Researcher: Which surface does this 93-residue minibinder cover on its target, a bacterial degenerate transposase?

Target: MTIQLSDLGQVYLVCGKTDMRQGIDSLAYLIKSQFNLDPFSGQVYLFCGGRKDRFKALYWDGQGFWLLYKRFENGKLTWPNNEEEVKALTSEQVDWLMKGFSIIPKINVSKSRDFY

Starting binder: QEEEEDDEEDEEQELLMAEVTAFIDELSEEELDEAFQMLAEENEKAADILSSVKSKGENRLRFMIAMIKGALKQMSREEFLAFKEKFRRRRAQ

Computed backbone of the complex, before any changes:
Amino acid sequence: MTIQLSDLGQVYLVCGKTDMRQGIDSLAYLIKSQFNLDPFSGQVYLFCGGRKDRFKALYWDGQGFWLLYKRFENGKLTWPNNEEEVKALTSEQVDWLMKGFSIIPKINVSKSRDFY
Amino acid sequence: QEEEEDDEEDEEQELLMAEVTAFIDELSEEELDEAFQMLAEENEKAADILSSVKSKGENRLRFMIAMIKGALKQMSREEFLAFKEKFRRRRAQ
Repeated sequence: MTIQLSDLGQVYLVCGKTDMRQGIDSLAYLIKSQFNLDPFSGQVYLFCGGRKDRFKALYWDGQGFWLLYKRFENGKLTWPNNEEEVKALTSEQVDWLMKGFSIIPKINVSKSRDFY
Repeated sequence: QEEEEDDEEDEEQELLMAEVTAFIDELSEEELDEAFQMLAEENEKAADILSSVKSKGENRLRFMIAMIKGALKQMSREEFLAFKEKFRRRRAQ
């Protein structure tokens, strides 16, 4: 069984470094207080801390919150550093993220990394 | 240097979060409204959120509980204990 985040709803990436000791309530508060987005919207919100090998996904399913915590056993994530920003991801970008690929197309040494 | 600065759980943080949850879960709706009002008096973000609570309809209570818990869980333990004491004094009057 494979979890497909883009099937749950629009996936939003919270740029920058998030305190990953935070749980559901603190992350929901962060979404509303810092970005004026609704944590009960049914969208998926992604967070990453300083270690860059894991992320949390916050999701309200109509009955309760899910907090999904994925750790990659190989490699590091490339996570946008744009402070105080939230970015909507396409399903293709979500797929790249789940595989540990870069989702930042601005600077690309290989020039084809983001074209899967 | 920047080792695992916020990516790992610890027992003290878990205990604080459990204490906040226990405190909030015992409050009536009226007490929750008062607790949120106290937060809004000292926190501009909470004040902004409080102004949006009325628009939540049937999710108002769930939204309010989540926001209060989230705000309190960002406090230090000393700040949370002070908040609880201030709330209890306010209720006693």

Modeller: It covers the target helix bearing Asp25, Tyr29, Lys32 and Ser33, nearby Phe40 and Trp60, and loops bearing Arg21 and Arg51. All structures and outcomes here come from computation, not measurement.

Researcher: Does p.Ala46Leu make the binder bind more tightly or more loosely?

Modeller: More loosely, by prediction. Ala46, in the binder's third helix, grazes target Tyr29. With leucine, no reliable bound arrangement emerges, which suggests there is little room for a larger side chain.

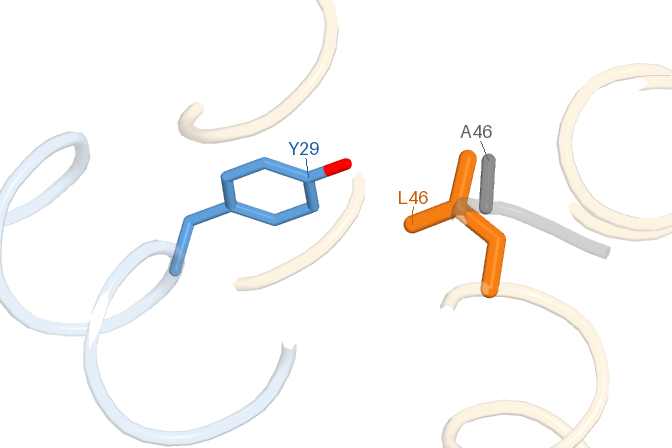
The p.Ala46Leu site by target Tyr29, with the old side chain gray, the new one orange and target residues blue. Throughout, dashed lines are the polar contacts of just the one model drawn; only those that persist from model to model count as bonds in the text.

Researcher: With p.Met17Lys and p.Phe63Met, would it hold more firmly?

Modeller: No, the predicted hold is about the same. Lys17, in the first helix, turns a glancing contact with target Arg21 into a hydrogen bond to its backbone. Met63, in the fourth helix, keeps phenylalanine's contact with target Phe40 but not Lys32. Binder Ser52 gains a hydrogen bond to Lys32, while binder Lys56 leaves that like charge and Arg62 leaves Phe40. Gains and losses may cancel.

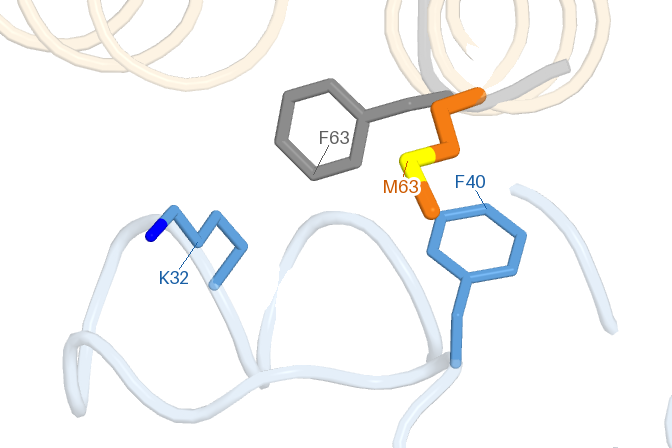
The p.Phe63Met site with target Lys32 and Phe40.

Researcher: Do p.Asp7Glu and p.Gln74His hurt binding?

Modeller: No, predicted binding is essentially unchanged. In the binder's opening loop, residue 7 goes from resting against target Arg51 to forming a salt bridge with it. His74, in the fourth helix, keeps glutamine's contact with target Tyr29 and hydrogen bonds to Gln22 and the Ser26 backbone. Binder Lys56 again leaves Lys32. These polar gains may merely replace bonds to water.

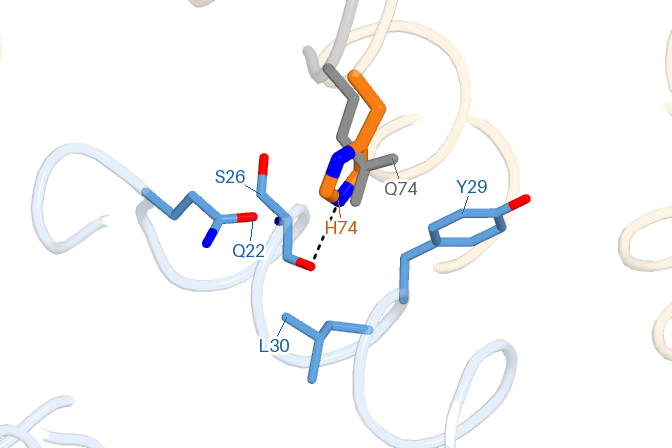
The p.Gln74His site with target Gln22, Ser26, Tyr29 and Leu30.

Researcher: Is binding tighter or looser with p.Asp6Glu?

Modeller: Neither, as modelled. The backbone of binder Asp6 hydrogen bonds to that of target Arg21, whereas Glu6 only brushes that residue. The bond seems dispensable.

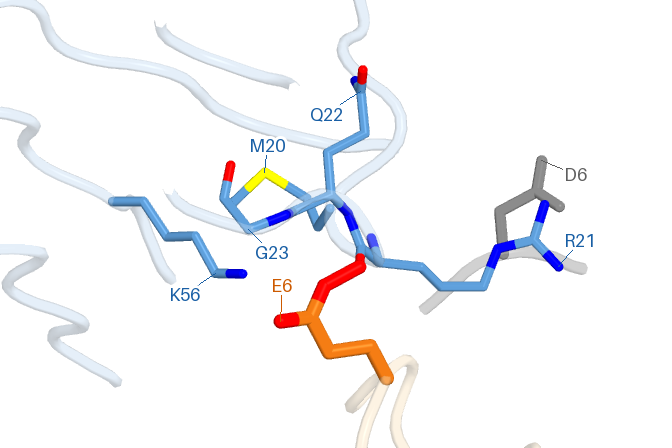
The p.Asp6Glu site near target Met20, Arg21 and Gln22, with the old binder overlaid on the new pose.

Researcher: Would p.Asp6Glu and p.Asp7Glu together give a firmer hold?

Modeller: No, it is expected to be about as firm. Binder Glu6 trades the Arg21 bond for contact with target Arg51, while residue 7 loses Arg51 and finds no lasting partner. The loop appears to rearrange cheaply.

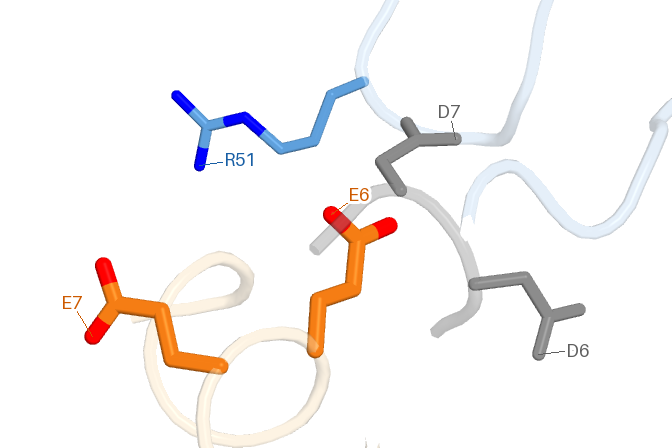
The p.Asp6Glu and p.Asp7Glu sites by target Arg51, with the old binder overlaid on the new pose.

Researcher: Do p.Asp6Leu and p.Ala66Arg harm binding?

Modeller: No, computed binding hardly moves. Binder Leu6 lies against target Arg21 without the backbone bond. In the fourth helix, Ala66 touches target Phe40; arginine also reaches Ala28 and Phe65 and forms a salt bridge with Asp25. The cost of confining a long, charged side chain may offset those contacts.

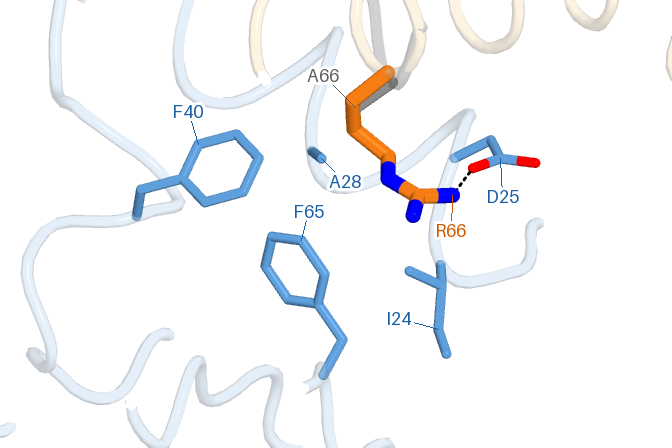
The p.Ala66Arg site with target Asp25, Ala28, Phe40 and Phe65.

Researcher: Does p.Asp6Asn tighten or loosen binding?

Modeller: Neither, by prediction. Neutral Asn6 rests on target Arg21 without the backbone bond, so the binder's charge here seems unimportant.

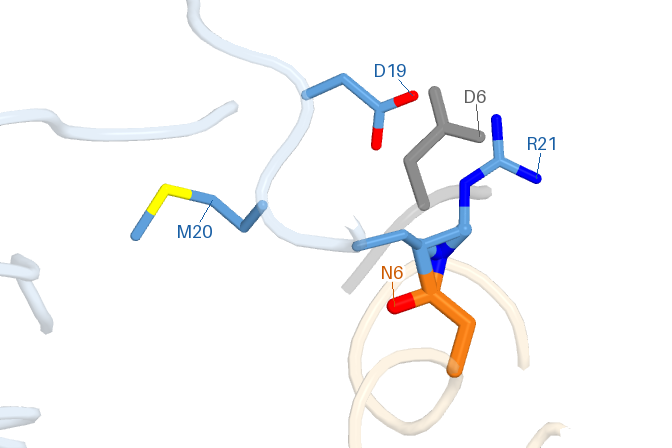
The p.Asp6Asn site near target Asp19, Met20 and Arg21, with the old binder overlaid on the new pose.

Researcher: Would the binder grip more firmly with p.Glu8Arg and p.Lys73His?

Modeller: No, the modelled grip is similar. Binder loop residue 8 loses its faint contact with target Arg21. In the fourth helix, residue 73 exchanges a salt bridge with target Asp25 for a hydrogen bond to Ser26, perhaps an even trade.

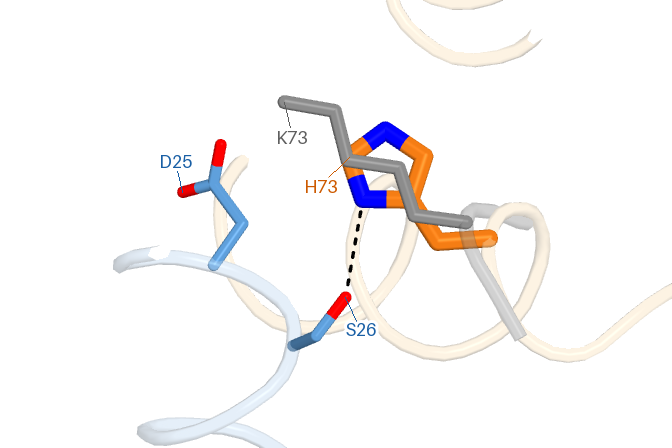
The p.Lys73His site with target Asp25 and Ser26.

Researcher: Does p.Asp6Ser hurt?

Modeller: No, predicted binding holds level. Binder Ser6 gives up target Arg21 and keeps no regular contact, further evidence that this position contributes little.

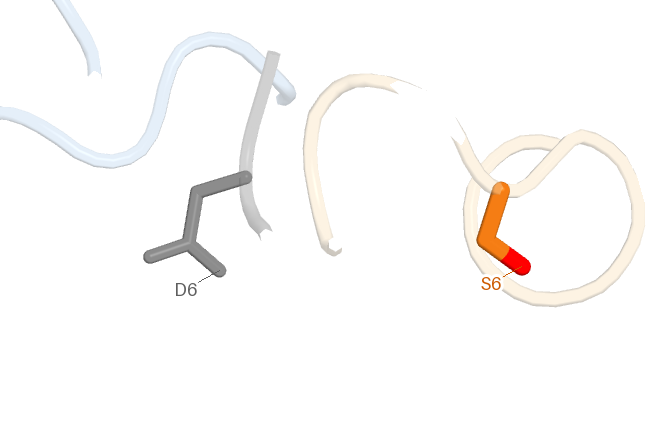
The p.Asp6Ser site, with the old binder overlaid on the new pose and no target residue near enough to draw.

Researcher: Is the design with p.Glu2Trp and p.Phe63Glu tighter or looser?

Modeller: Far looser, by prediction, with no dependable pose. Binder Glu2, in the opening loop, has no lasting contact, whereas Phe63 sits against target Lys32 and Phe40. A charge in that largely nonpolar spot is the likelier cause, but the two mutations cannot be separated.

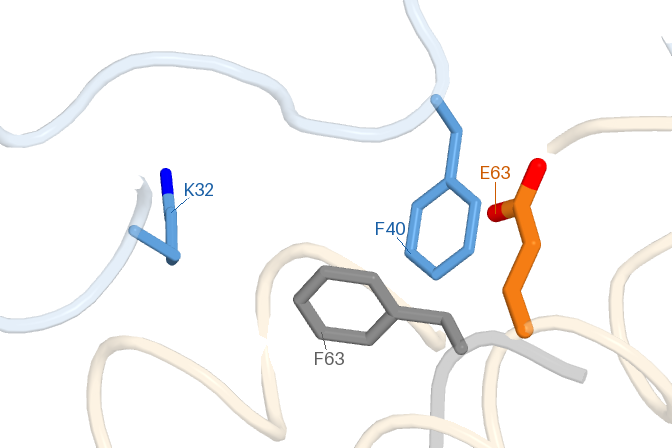
The p.Phe63Glu site with target Lys32 and Phe40.

Researcher: Would p.Ile49Phe give a firmer hold?

Modeller: No, a weaker one is expected. In the binder's third helix, both side chains meet target Tyr29, Lys32 and Ser33, and binder Lys56 leaves Lys32. The contacts do not explain the loss; the ring may simply fit less well.

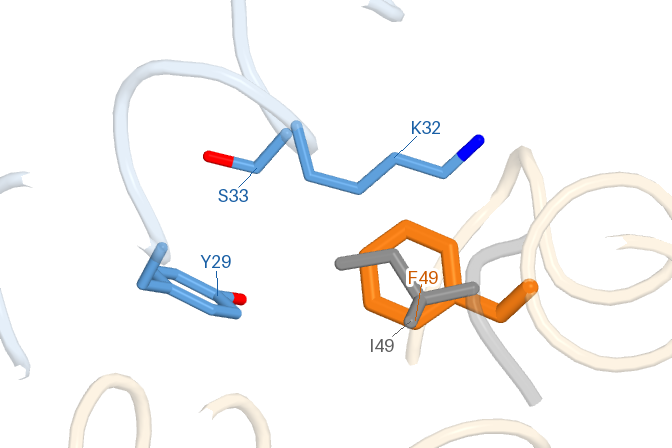
The p.Ile49Phe site with target Tyr29, Lys32 and Ser33.

Researcher: Does p.Lys45Tyr damage binding?

Modeller: Yes, predicted binding suffers. Lys45, also in the binder's third helix, lies against target Ser33. Tyrosine leaves the docking uncertain, so lysine's charge or flexibility may matter.

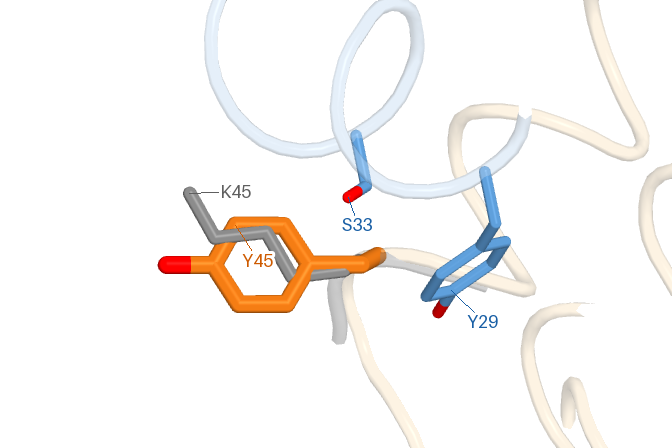
The p.Lys45Tyr site with target Tyr29 and Ser33.

Researcher: Is p.Asp7Glu alone tighter or looser?

Modeller: Neither, as computed. Binder residue 7 loses contact with target Arg51. The salt bridge seen alongside His74 is absent, so it is probably fleeting.

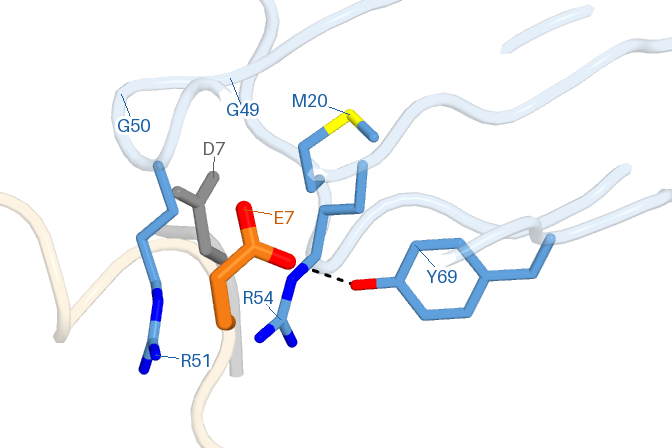
The p.Asp7Glu site near target Met20, Arg51 and Arg54.

Researcher: Would the binder hold more firmly with p.Asn59Arg?

Modeller: Yes, far more firmly by prediction, and this design becomes the current lead. Neither side chain at this fourth-helix position steadily touches the target. Binder Lys56 loses both its salt bridge with target Asp38 and its closeness to Lys32, but the latter also vanishes in designs that gain nothing. The contacts leave the improvement unexplained.

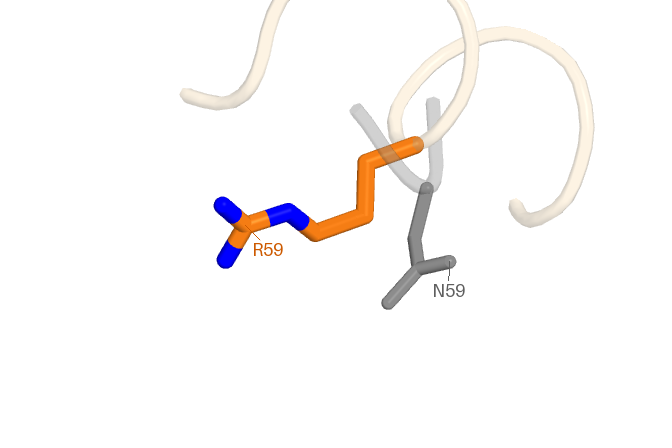
The p.Asn59Arg site, with no target residue near enough to draw.

Researcher: Does p.Lys45Met hurt the current lead?

Modeller: Yes, predicted binding falls sharply. Binder Met45 still touches target Ser33, so contact alone does not explain it. Methionine is flexible too, and like tyrosine it lacks the positive charge, which may be what counts.

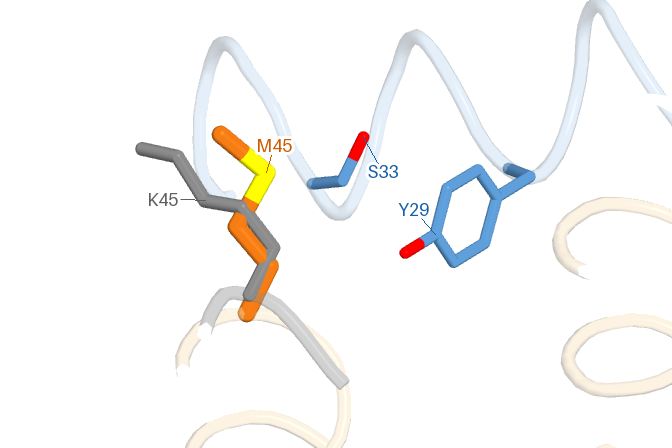
The p.Lys45Met site with target Tyr29 and Ser33.

Researcher: Do p.Gln13Tyr and p.Met17Glu tighten or loosen binding?

Modeller: They tighten it, as modelled, and both join the current lead. In the binder's first helix, Gln13 has no stable contact, but tyrosine lies against target Arg21 and hydrogen bonds to Ser26. Residue 17 still skims Arg21, and now Gly23. Tyrosine's ring and hydroxyl suit that spot, though neither mutation can be credited alone.

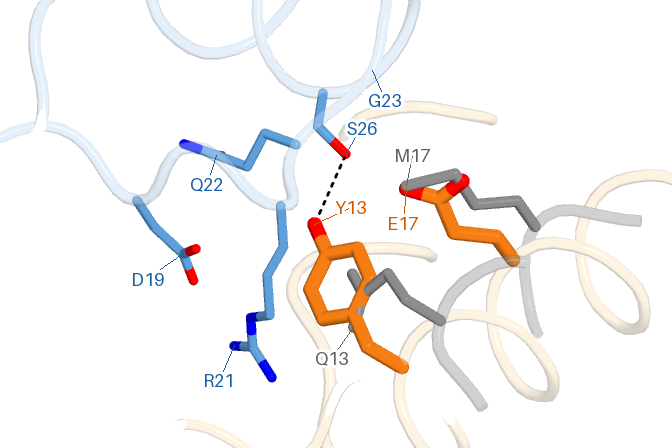
The p.Gln13Tyr and p.Met17Glu sites with target Arg21, Gln22, Gly23 and Ser26.

Researcher: Would p.Glu3Asp make the hold firmer?

Modeller: No, it is expected to match the current lead, which keeps Glu3. That binder residue rests on target Met20, while the shorter aspartate just grazes Arg51. The opening loop again seems tolerant.

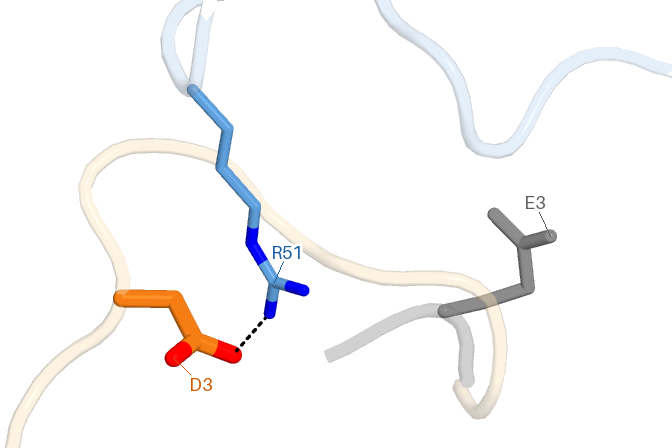
The p.Glu3Asp site by target Arg51, with the old binder overlaid on the new pose.

Researcher: Does p.Ala66Thr hurt binding?

Modeller: No, it helps in the prediction and is kept. Binder Thr66 touches target Phe40 as alanine does, and binder Glu5 gains a salt bridge with target Lys17. A small branched side chain may fill the space better than alanine without arginine's costs, though the distant bridge could also contribute.

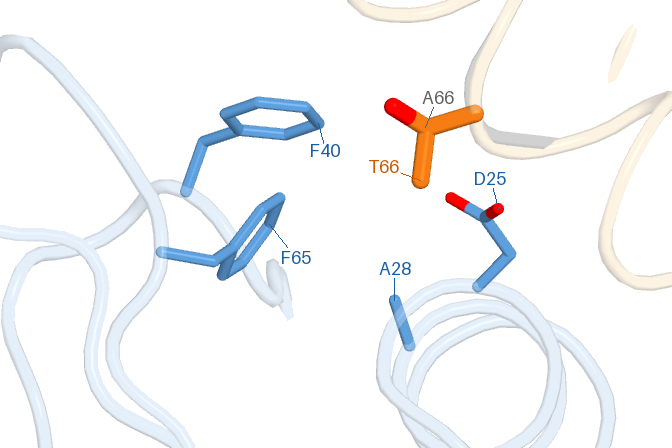
The p.Ala66Thr site with target Asp25, Ala28, Phe40 and Phe65.

Researcher: Which design is best overall?

Modeller: The one combining p.Gln13Tyr, p.Met17Glu, p.Asn59Arg and p.Ala66Thr. It is predicted to bind far better than the start, with a confidently modelled interface.

Final binder: QEEEEDDEEDEEYELLEAEVTAFIDELSEEELDEAFQMLAEENEKAADILSSVKSKGERRLRFMITMIKGALKQMSREEFLAFKEKFRRRRAQ

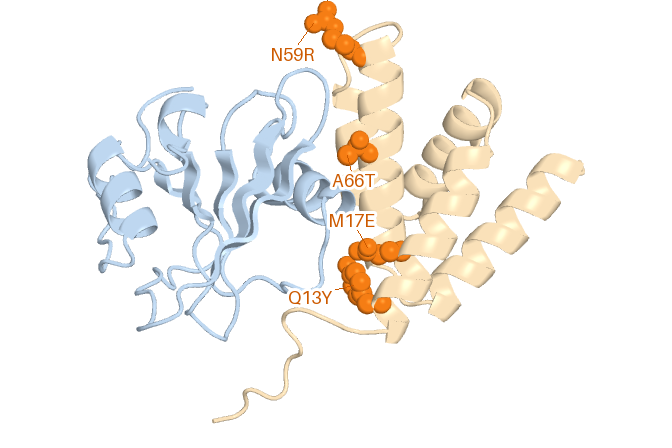
The whole final complex, with the target pale blue, the binder pale orange and the changed side chains as orange spheres.

Researcher: What does this target want from a binder?

Modeller: The predictions favor a nonpolar centre, with binder Ile49, Phe63, Met67 and Ala71 covering target Tyr29, Lys32 and Phe40, and a small threonine at 66. Around it, binder Arg62 meets target Phe40 and Trp60, Lys69 and Lys73 meet Asp25, Gln74 meets Tyr29, and Asp10 pairs with Arg21. They also favor lysine at binder position 45, arginine at 59, and tyrosine at 13 together with glutamate at 17.

They disfavor extra bulk at binder positions 46 and 49, uncharged replacements at 45 and probably a negative charge at 63. The mutations tried at loop positions 3, 6, 7 and 8 make little predicted difference.